The binder covers a face of POP5, a protein subunit of ribonucleases P and MRP, made mostly of β-strands, with aromatic and aliphatic side chains in the middle and charged ones around the edges. Every structure and every effect on binding described here is computed by a prediction model rather than measured.

Target sequence: MLSVYIGRYLLCEINVSDRRDLLKLDDRAVAGSVKAAVARTHGDYGAALCSIRFCVKYLNAHTGIVFLRFHKGFYKLLWSALPFITSIECRGQIIPCFLNCLHVGGEV

Starting binder, 90 residues: SSPEELREVIRRLATQAMRILNYAERRGNDKLEDRAIKFFIELANRVEAGSISPEEAMELMEQFAAEVFNDDDWADDADDDDWLDDDDDN

Computed backbone of the complex, before any changes:
Amino acid sequence: MLSVYIGRYLLCEINVSDRRDLLKLDDRAVAGSVKAAVARTHGDYGAALCSIRFCVKYLNAHTGIVFLRFHKGFYKLLWSALPFITSIECRGQIIPCFLNCLHVGGEV
Amino acid sequence: SSPEELREVIRRLATQAMRILNYAERRGNDKLEDRAIKFFIELANRVEAGSISPEEAMELMEQFAAEVFNDDDWADDADDDDWLDDDDDN
């Protein structure tokens, strides 16, 4: 494992089986799915902690590249919850997906 | 000339931006953090729109990183520049 400083940002890539589904995503849907995953993994305590100053800072709907910004102290909660995201609900539609974290320590 | 090529370019830009963002956080430099994320978003948007080539975007990001890291001896060091420009928060 590469050990490095972890800041307030997490760089991820959203992967879907049908690339047209990426175009349906927006910041709100992605943020909601992350928060839901944290709540499922860490309960109401984790969800409450991660709701503060968490946002999707950049989402490219053509590529799935996303920057997540969060409170520095909650990195571990977010990181551990992301693998449990298997779908994103957007406007009543369930879009199967998974997230890869592209930036991990050692690349700085 | 493909979605995969666009994804690769955006990924590379984002990775470089991440280096600068992590550096800014380590130094407590909120101005650099804000500048770096906005600069990445602007470059990424221009590449996607086709108003700038991938090669130009990467060169600009590398120049920005070079400004940050080649002046890293005292670039935006909280002791000098933040003290001068962040006014009087202390």
């Amino acid at each position: 494992m590469l050990s490095v400083y972890i800041g307030r940002y997490l760089l991820c890539e959203i992967n879907v089986s049908d690339r047209r589904d990426l175009l349906k995503l927006d910041d709100r849907a992605v943020a909601g799915s992350v928060k839901a995953a944290v709540a499922r993994t860490h309960g109401d305590y984790g969800a409450a902690l991660c709701s503060i100053r968490f946002c999707v800072k950049y989402l490219n709907a053509h590529t799935g590249i996303v920057f997540l910004r969060f409170h520095k102290g909650f990195y571990k909660l977010l990181w551990s919850a992301l693998p449990f995201i298997t779908s994103i609900e957007c406007r009543g539609q369930i879009i199967p997906c998974f997230l890869n974290c592209l930036h991990v320590g050692g690349e700085v | 000339s493909s979605p995969e090529e666009l994804r690769e370019v955006i990924r590379r830009l984002a990775t470089q931006a991440m280096r600068i963002l992590n550096y800014a956080e380590r130094r407590g430099n909120d101005k650099l953090e804000d500048r770096a994320i906005k600069f990445f978003i602007e470059l990424a948007n221009r590449v996607e729109a086709g108003s700038i080539s991938p090669e130009e975007a990467m060169e600009l990001m590398e120049q920005f990183a070079a400004e940050v890291f080649n002046d890293d001896d005292w670039a935006d060091d909280a002791d000098d520049d933040d003290w001068l420009d962040d006014d009087d928060d202390n």

Each mutant carries two swaps in the binder and is compared with the template, the best design so far.

## Positions 10 and 11

What does Ile10→Tyr/Arg11→Leu do to the first helix's fit? Predicted affinity falls sharply. Ile10 lies against the target's Tyr58 and Ile65, whereas tyrosine only grazes Ile65. Leucine reaches Ile65 too, but cannot keep Arg11's salt bridge to the target's Glu13. Either loss could matter.

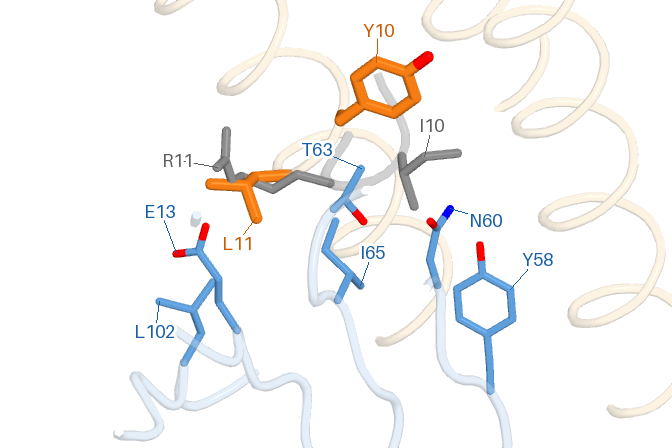
Ile10→Tyr/Arg11→Leu near the target's Glu13, Tyr58 and Ile65, with old side chains gray, new ones orange and target residues blue. Here and below, any dashes link polar atoms that lie close in one sampled model; the text counts only contacts that most of the models share.

## Positions 14 and 15

How does Ala14→Asp/Thr15→Ser fare, one turn along? It ranks far worse, with no reliable placement on the target. Ala14 rests on the target's Leu11 and Phe67, where burying a carboxylate would probably be costly. Thr15 has little contact to lose.

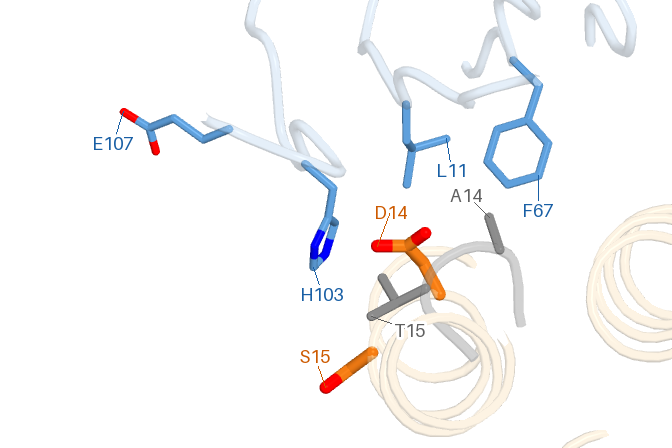
Ala14→Asp/Thr15→Ser beside the target's Leu11 and Phe67.

## Positions 14 and 25

And Ala14→Gly/Glu25→Leu? Predicted affinity rises, and this becomes the template. Glycine only brushes the target's Leu11 and Phe67, while position 25 trades a salt bridge with the target's Lys72 for packing along Gly7, Arg8 and Tyr9. The binder shifts, and its Asn22 gains a hydrogen bond to Tyr9's backbone. Neither swap can take sole credit.

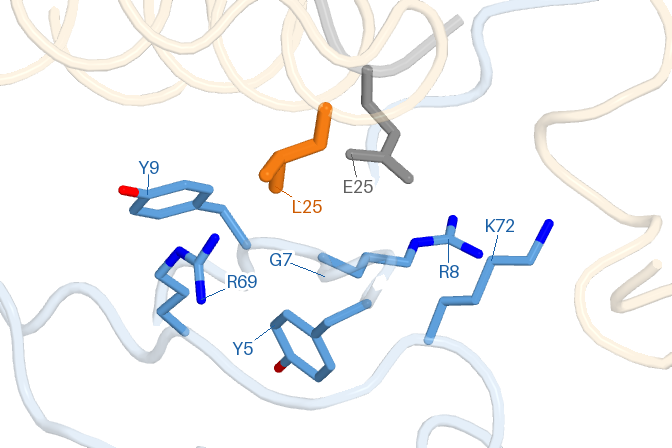
Glu25→Leu with the target's Gly7, Arg8, Tyr9 and Lys72.

## Positions 33 and 81

What follows from Glu33→Arg/Asp81→Glu? The mutant ranks far worse, and its position becomes uncertain. Glu33, in the second helix, hydrogen-bonds to the target's Tyr9 and pairs with Arg69, which an arginine would likely repel. Asp81 has no lasting contact.

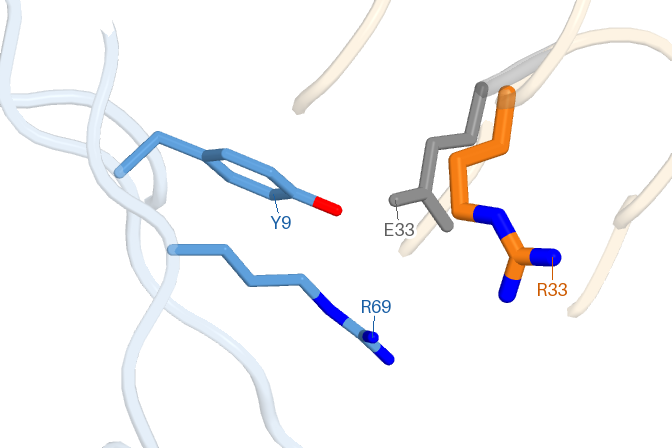
Glu33→Arg near the target's Tyr9 and Arg69.

## Positions 7 and 15

Where does Arg7→Gln/Thr15→Ile land? About level with the template, which stays. Glutamine replaces the salt bridge to the target's Glu13 with a hydrogen bond and keeps the packing on Thr63 and Ile65. Isoleucine settles against the target's Leu102. A loss and a gain may be cancelling.

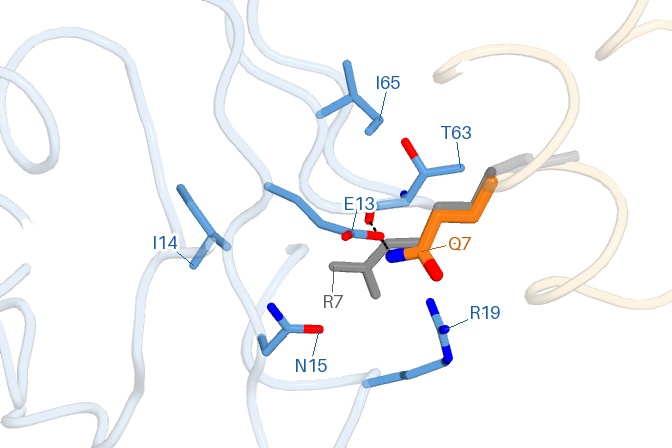
Arg7→Gln among the target's Glu13, Asn15, Thr63 and Ile65.

## Positions 6 and 33

What about Leu6→Ile/Glu33→Ser? Predicted affinity drops steeply. Isoleucine loses Leu6's hold on the target's Thr63. Serine, short and neutral, gives up the bonds to the target's Tyr9 and Arg69, and the binder moves, perhaps for want of that anchor.

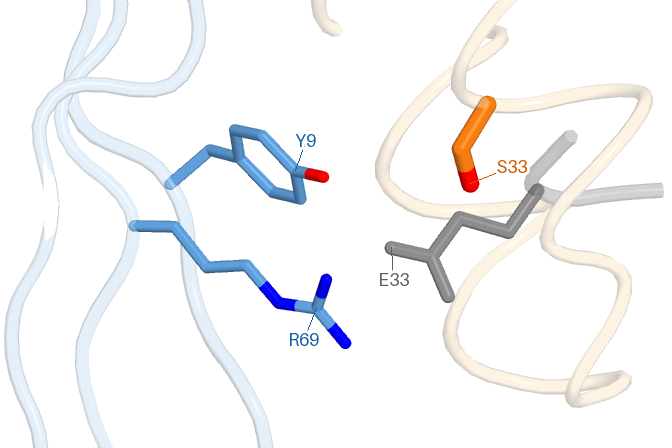
Glu33→Ser with the target's Tyr9 and Arg69.

## Positions 25 and 86

How does Leu25→Trp/Asp86→Val compare? The ranking hardly moves, so the template stays. Tryptophan reaches the target's Tyr5 and Ile6, bonding to Ile6's backbone, but the shifted binder loses two hydrogen bonds to Tyr9. Valine, in a loop, drops Asp86's contact with the target's Lys72.

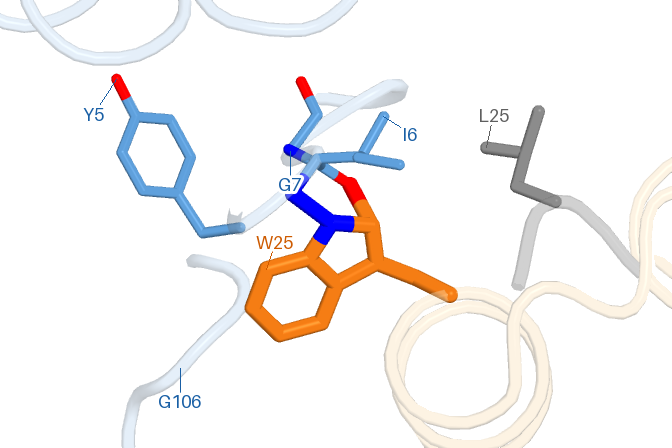
Leu25→Trp near the target's Tyr5 and Ile6, with the old binder laid onto the new pose.

## Positions 15 and 21

What happens with Thr15→Ile/Leu21→Met? It ranks better and becomes the template. Isoleucine again packs against the target's Leu102, which threonine only skims. Methionine meets the same target rings as leucine, Tyr9 and Phe67, and its flexibility may suit them. The two contributions cannot be separated.

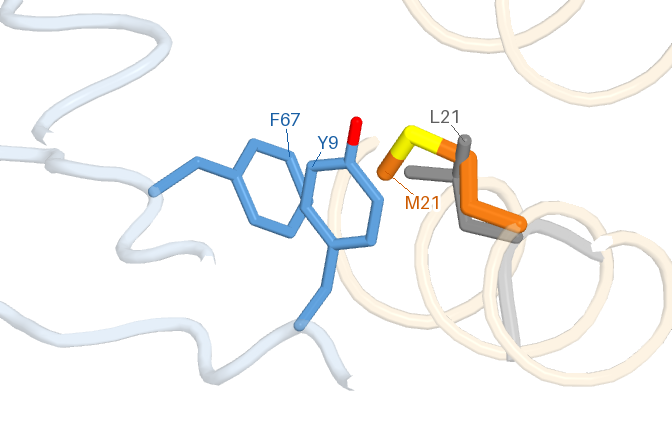
Leu21→Met against the target's Tyr9 and Phe67.

## Positions 26 and 48

What does Arg26→Asp/Glu48→Gln bring? Predicted affinity rises, and both swaps are carried forward. Arg26 has no stable partner, whereas aspartate forms salt bridges with the target's Arg8 and Lys72, a plausible source of the gain. Glutamine keeps the hydrogen bond to the target's Asn60 and packs against His62 instead of bonding to it.

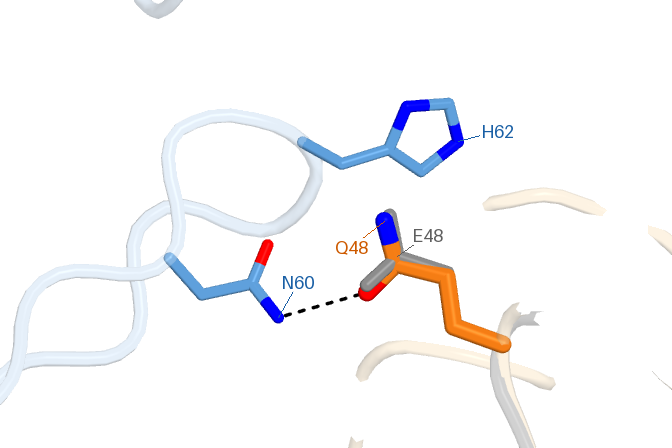
Glu48→Gln beside the target's Asn60 and His62.

## Positions 4 and 18

Does Glu4→Gln/Met18→Thr make a difference? Predicted affinity is essentially unchanged, and the template stays. Glutamine loses the salt bridge to the target's Arg19. Threonine keeps the target's Tyr9 and Val104 but no longer reaches Leu10, Leu11 or Phe67. The contacts do not explain why this costs so little.

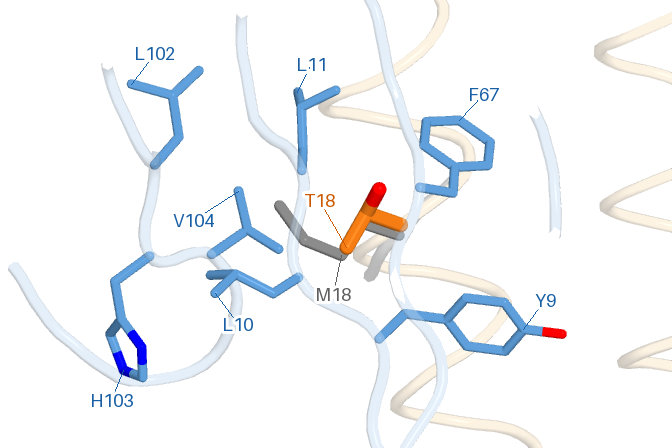
Met18→Thr near the target's Tyr9, Leu11, Phe67 and Val104.

## Positions 4 and 17

Then what of Glu4→Ile/Ala17→Lys? It ranks far worse. The bridge to the target's Arg19 goes again, but that loss has just proved tolerable. Suspicion falls on lysine, which puts a long, charged side chain against the target's Phe67. The binder's Met21 loses that ring, and its Asp26 loses Lys72.

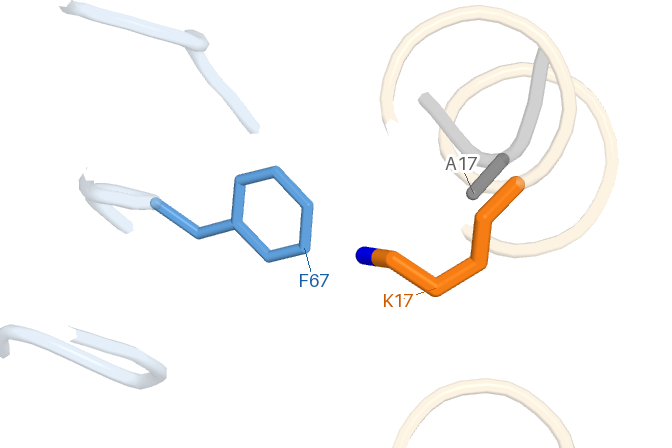
Ala17→Lys against the target's Phe67.

## Positions 4 and 22

How does Glu4→Gln/Asn22→Leu turn out? Predicted affinity falls a long way. Since Gln4 was tolerated earlier, leucine is the likelier cause. Its side chain cannot make Asn22's hydrogen bond to the backbone of the target's Tyr9, and it meets Val104 instead. The binder shifts, taking its Met18 and Leu25 off Tyr9.

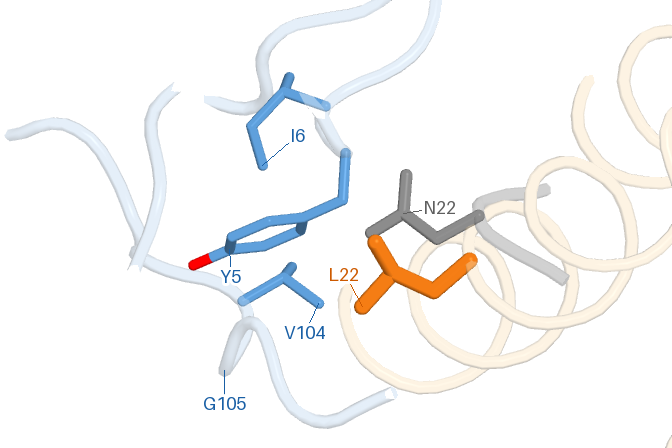
Asn22→Leu near the target's Val104, with the old binder laid onto the new pose.

## Positions 7 and 17

What comes of Arg7→Ser/Ala17→Tyr? This mutant ranks far below the template. Serine bonds to the target's Arg19 and still touches Thr63, but abandons arginine's network with Glu13, Ile14, Asn15 and Ile65. Tyrosine, like lysine before it, adds bulk against the target's Phe67 and may crowd it.

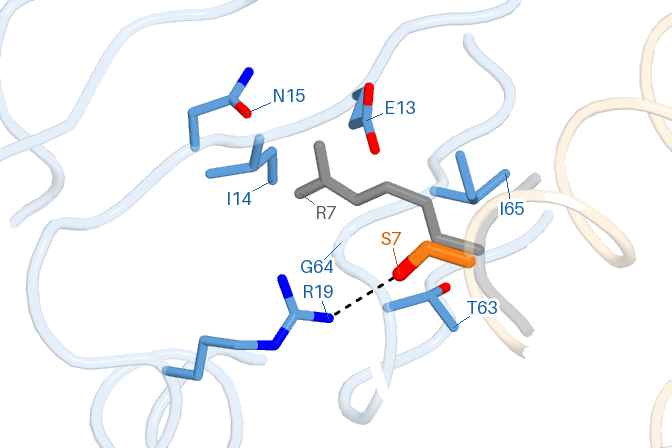
Arg7→Ser with the target's Glu13, Asn15, Arg19 and Thr63.

## Positions 4 and 19

And Glu4→Asp/Arg19→Gln? It ranks about the same and is not kept. Aspartate, though shorter, preserves the salt bridge to the target's Arg19. The binder's own position 19 goes from grazing the target's Val104 to resting on it, apparently to little effect.

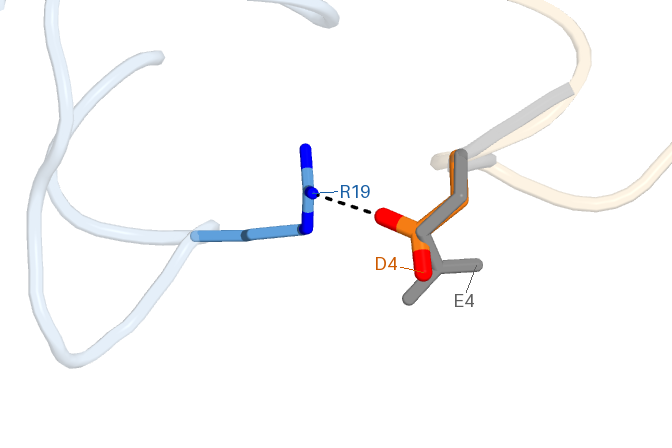
Glu4→Asp with the target's Arg19.

## Positions 41 and 44

How does the second helix take Ile41→Glu/Ala44→Asn? Predicted affinity falls. Glutamate still lies on the target's Tyr58, though its charge probably suits the ring less well, and asparagine makes only glancing contacts. The pose changes, loosening the binder's Leu6 and Arg7 from the target's Thr63.

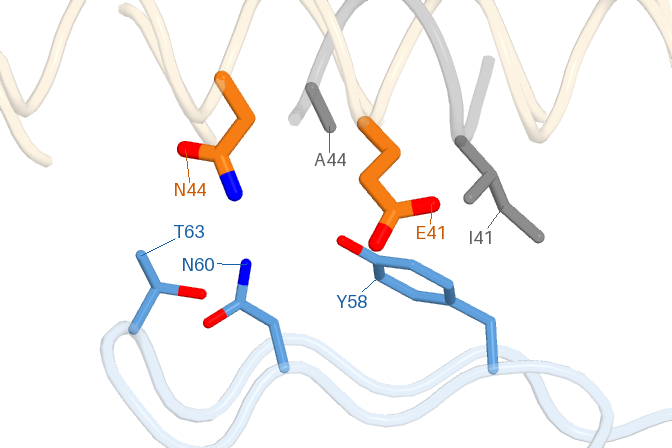
Ile41→Glu/Ala44→Asn near the target's Tyr58, Asn60 and Thr63.

## Positions 14 and 40

What does Gly14→Trp/Phe40→Tyr do? It ranks far worse, and no dependable complex emerges. Gly14 faces the target's Leu11 and Phe67, probably with too little room for tryptophan. Tyrosine adds a hydroxyl to a ring lying against the target's Tyr58 and Phe67, so it may share the blame.

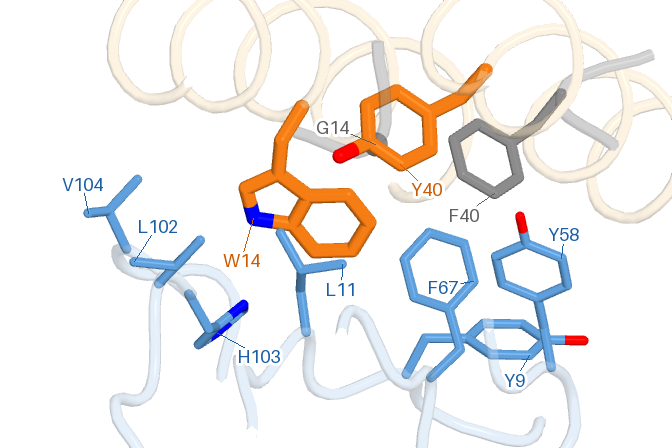
Gly14→Trp/Phe40→Tyr among the target's Leu11, Tyr58 and Phe67.

## Positions 33 and 40

What about Glu33→Thr/Phe40→Tyr? A large fall in predicted affinity follows. Tyrosine keeps phenylalanine's partners, while threonine touches the target's Tyr9 without the hydrogen bond or the bridge to Arg69, and the binder shifts. All three replacements of Glu33 point to a need for its carboxylate, although none is tested alone.

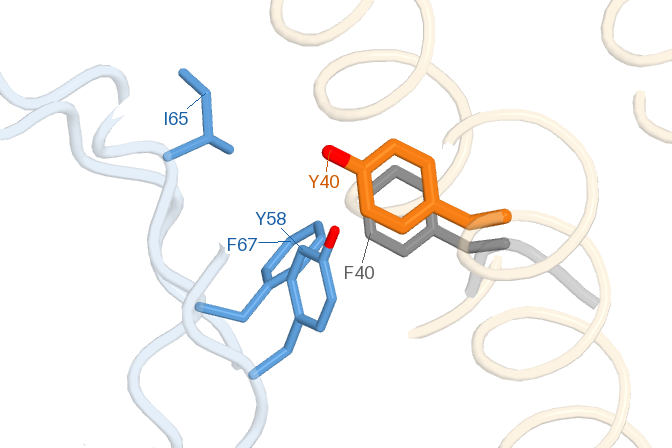
Phe40→Tyr against the target's Tyr58 and Phe67.

## Positions 11 and 18

Where does Arg11→Asn/Met18→Tyr rank? Roughly even with the template, which stays. Asparagine gives up the bridge to the target's Glu13 but packs against Ile65 and Leu102. Tyrosine still covers the target's Tyr9, Leu10 and Phe67. Arg11's charge thus seems dispensable here, hinting that Ile10→Tyr did the damage in the first mutant.

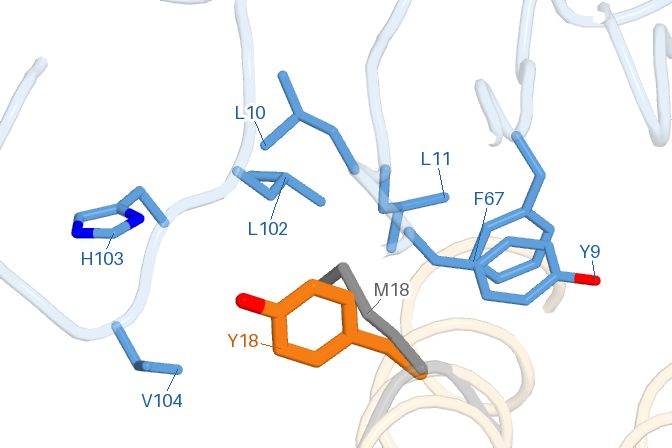
Met18→Tyr near the target's Tyr9, Leu10 and Phe67.

## What this surface asks for

The best design carries Ala14→Gly/Thr15→Ile/Leu21→Met/Glu25→Leu/Arg26→Asp/Glu48→Gln. It ranks far better than the start, with a confidently predicted interface.

Final sequence: SSPEELREVIRRLGIQAMRIMNYALDRGNDKLEDRAIKFFIELANRVQAGSISPEEAMELMEQFAAEVFNDDDWADDADDDDWLDDDDDN

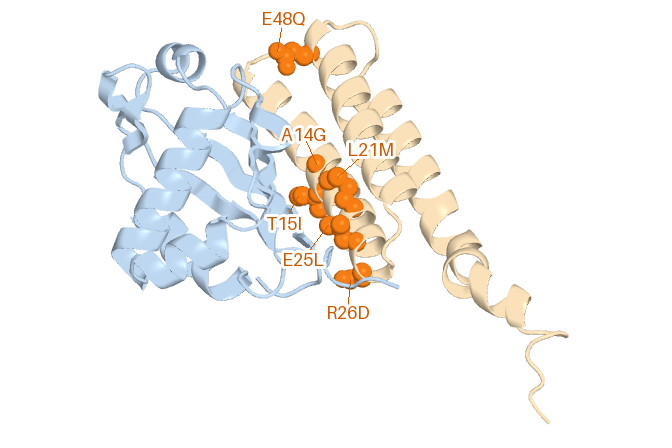
The final complex, target pale blue and binder pale orange, with side chains that differ from the start as orange spheres.

The predictions favor nonpolar cover for the target's strands: binder Ile10 on Ile65, Ile15 on Leu102, Met21 and Leu25 around Tyr9, and Ile37, Phe40 and Ile41 over Phe67 and Tyr58. Binder positions 4, 11 and 18 appear more forgiving.

Around that core, they favor matched polar groups: binder Glu33 for the target's Tyr9 and Arg69, Asn22 for Tyr9's backbone, Asp26 for Arg8 and Lys72, and a long hydrogen-bond donor at position 7 for Glu13.

With every swap tested in a pair, the warnings are inferences: avoid bulk or charge at binder positions 14 and 17, a large ring at 10, and the loss of Glu33 or Asn22.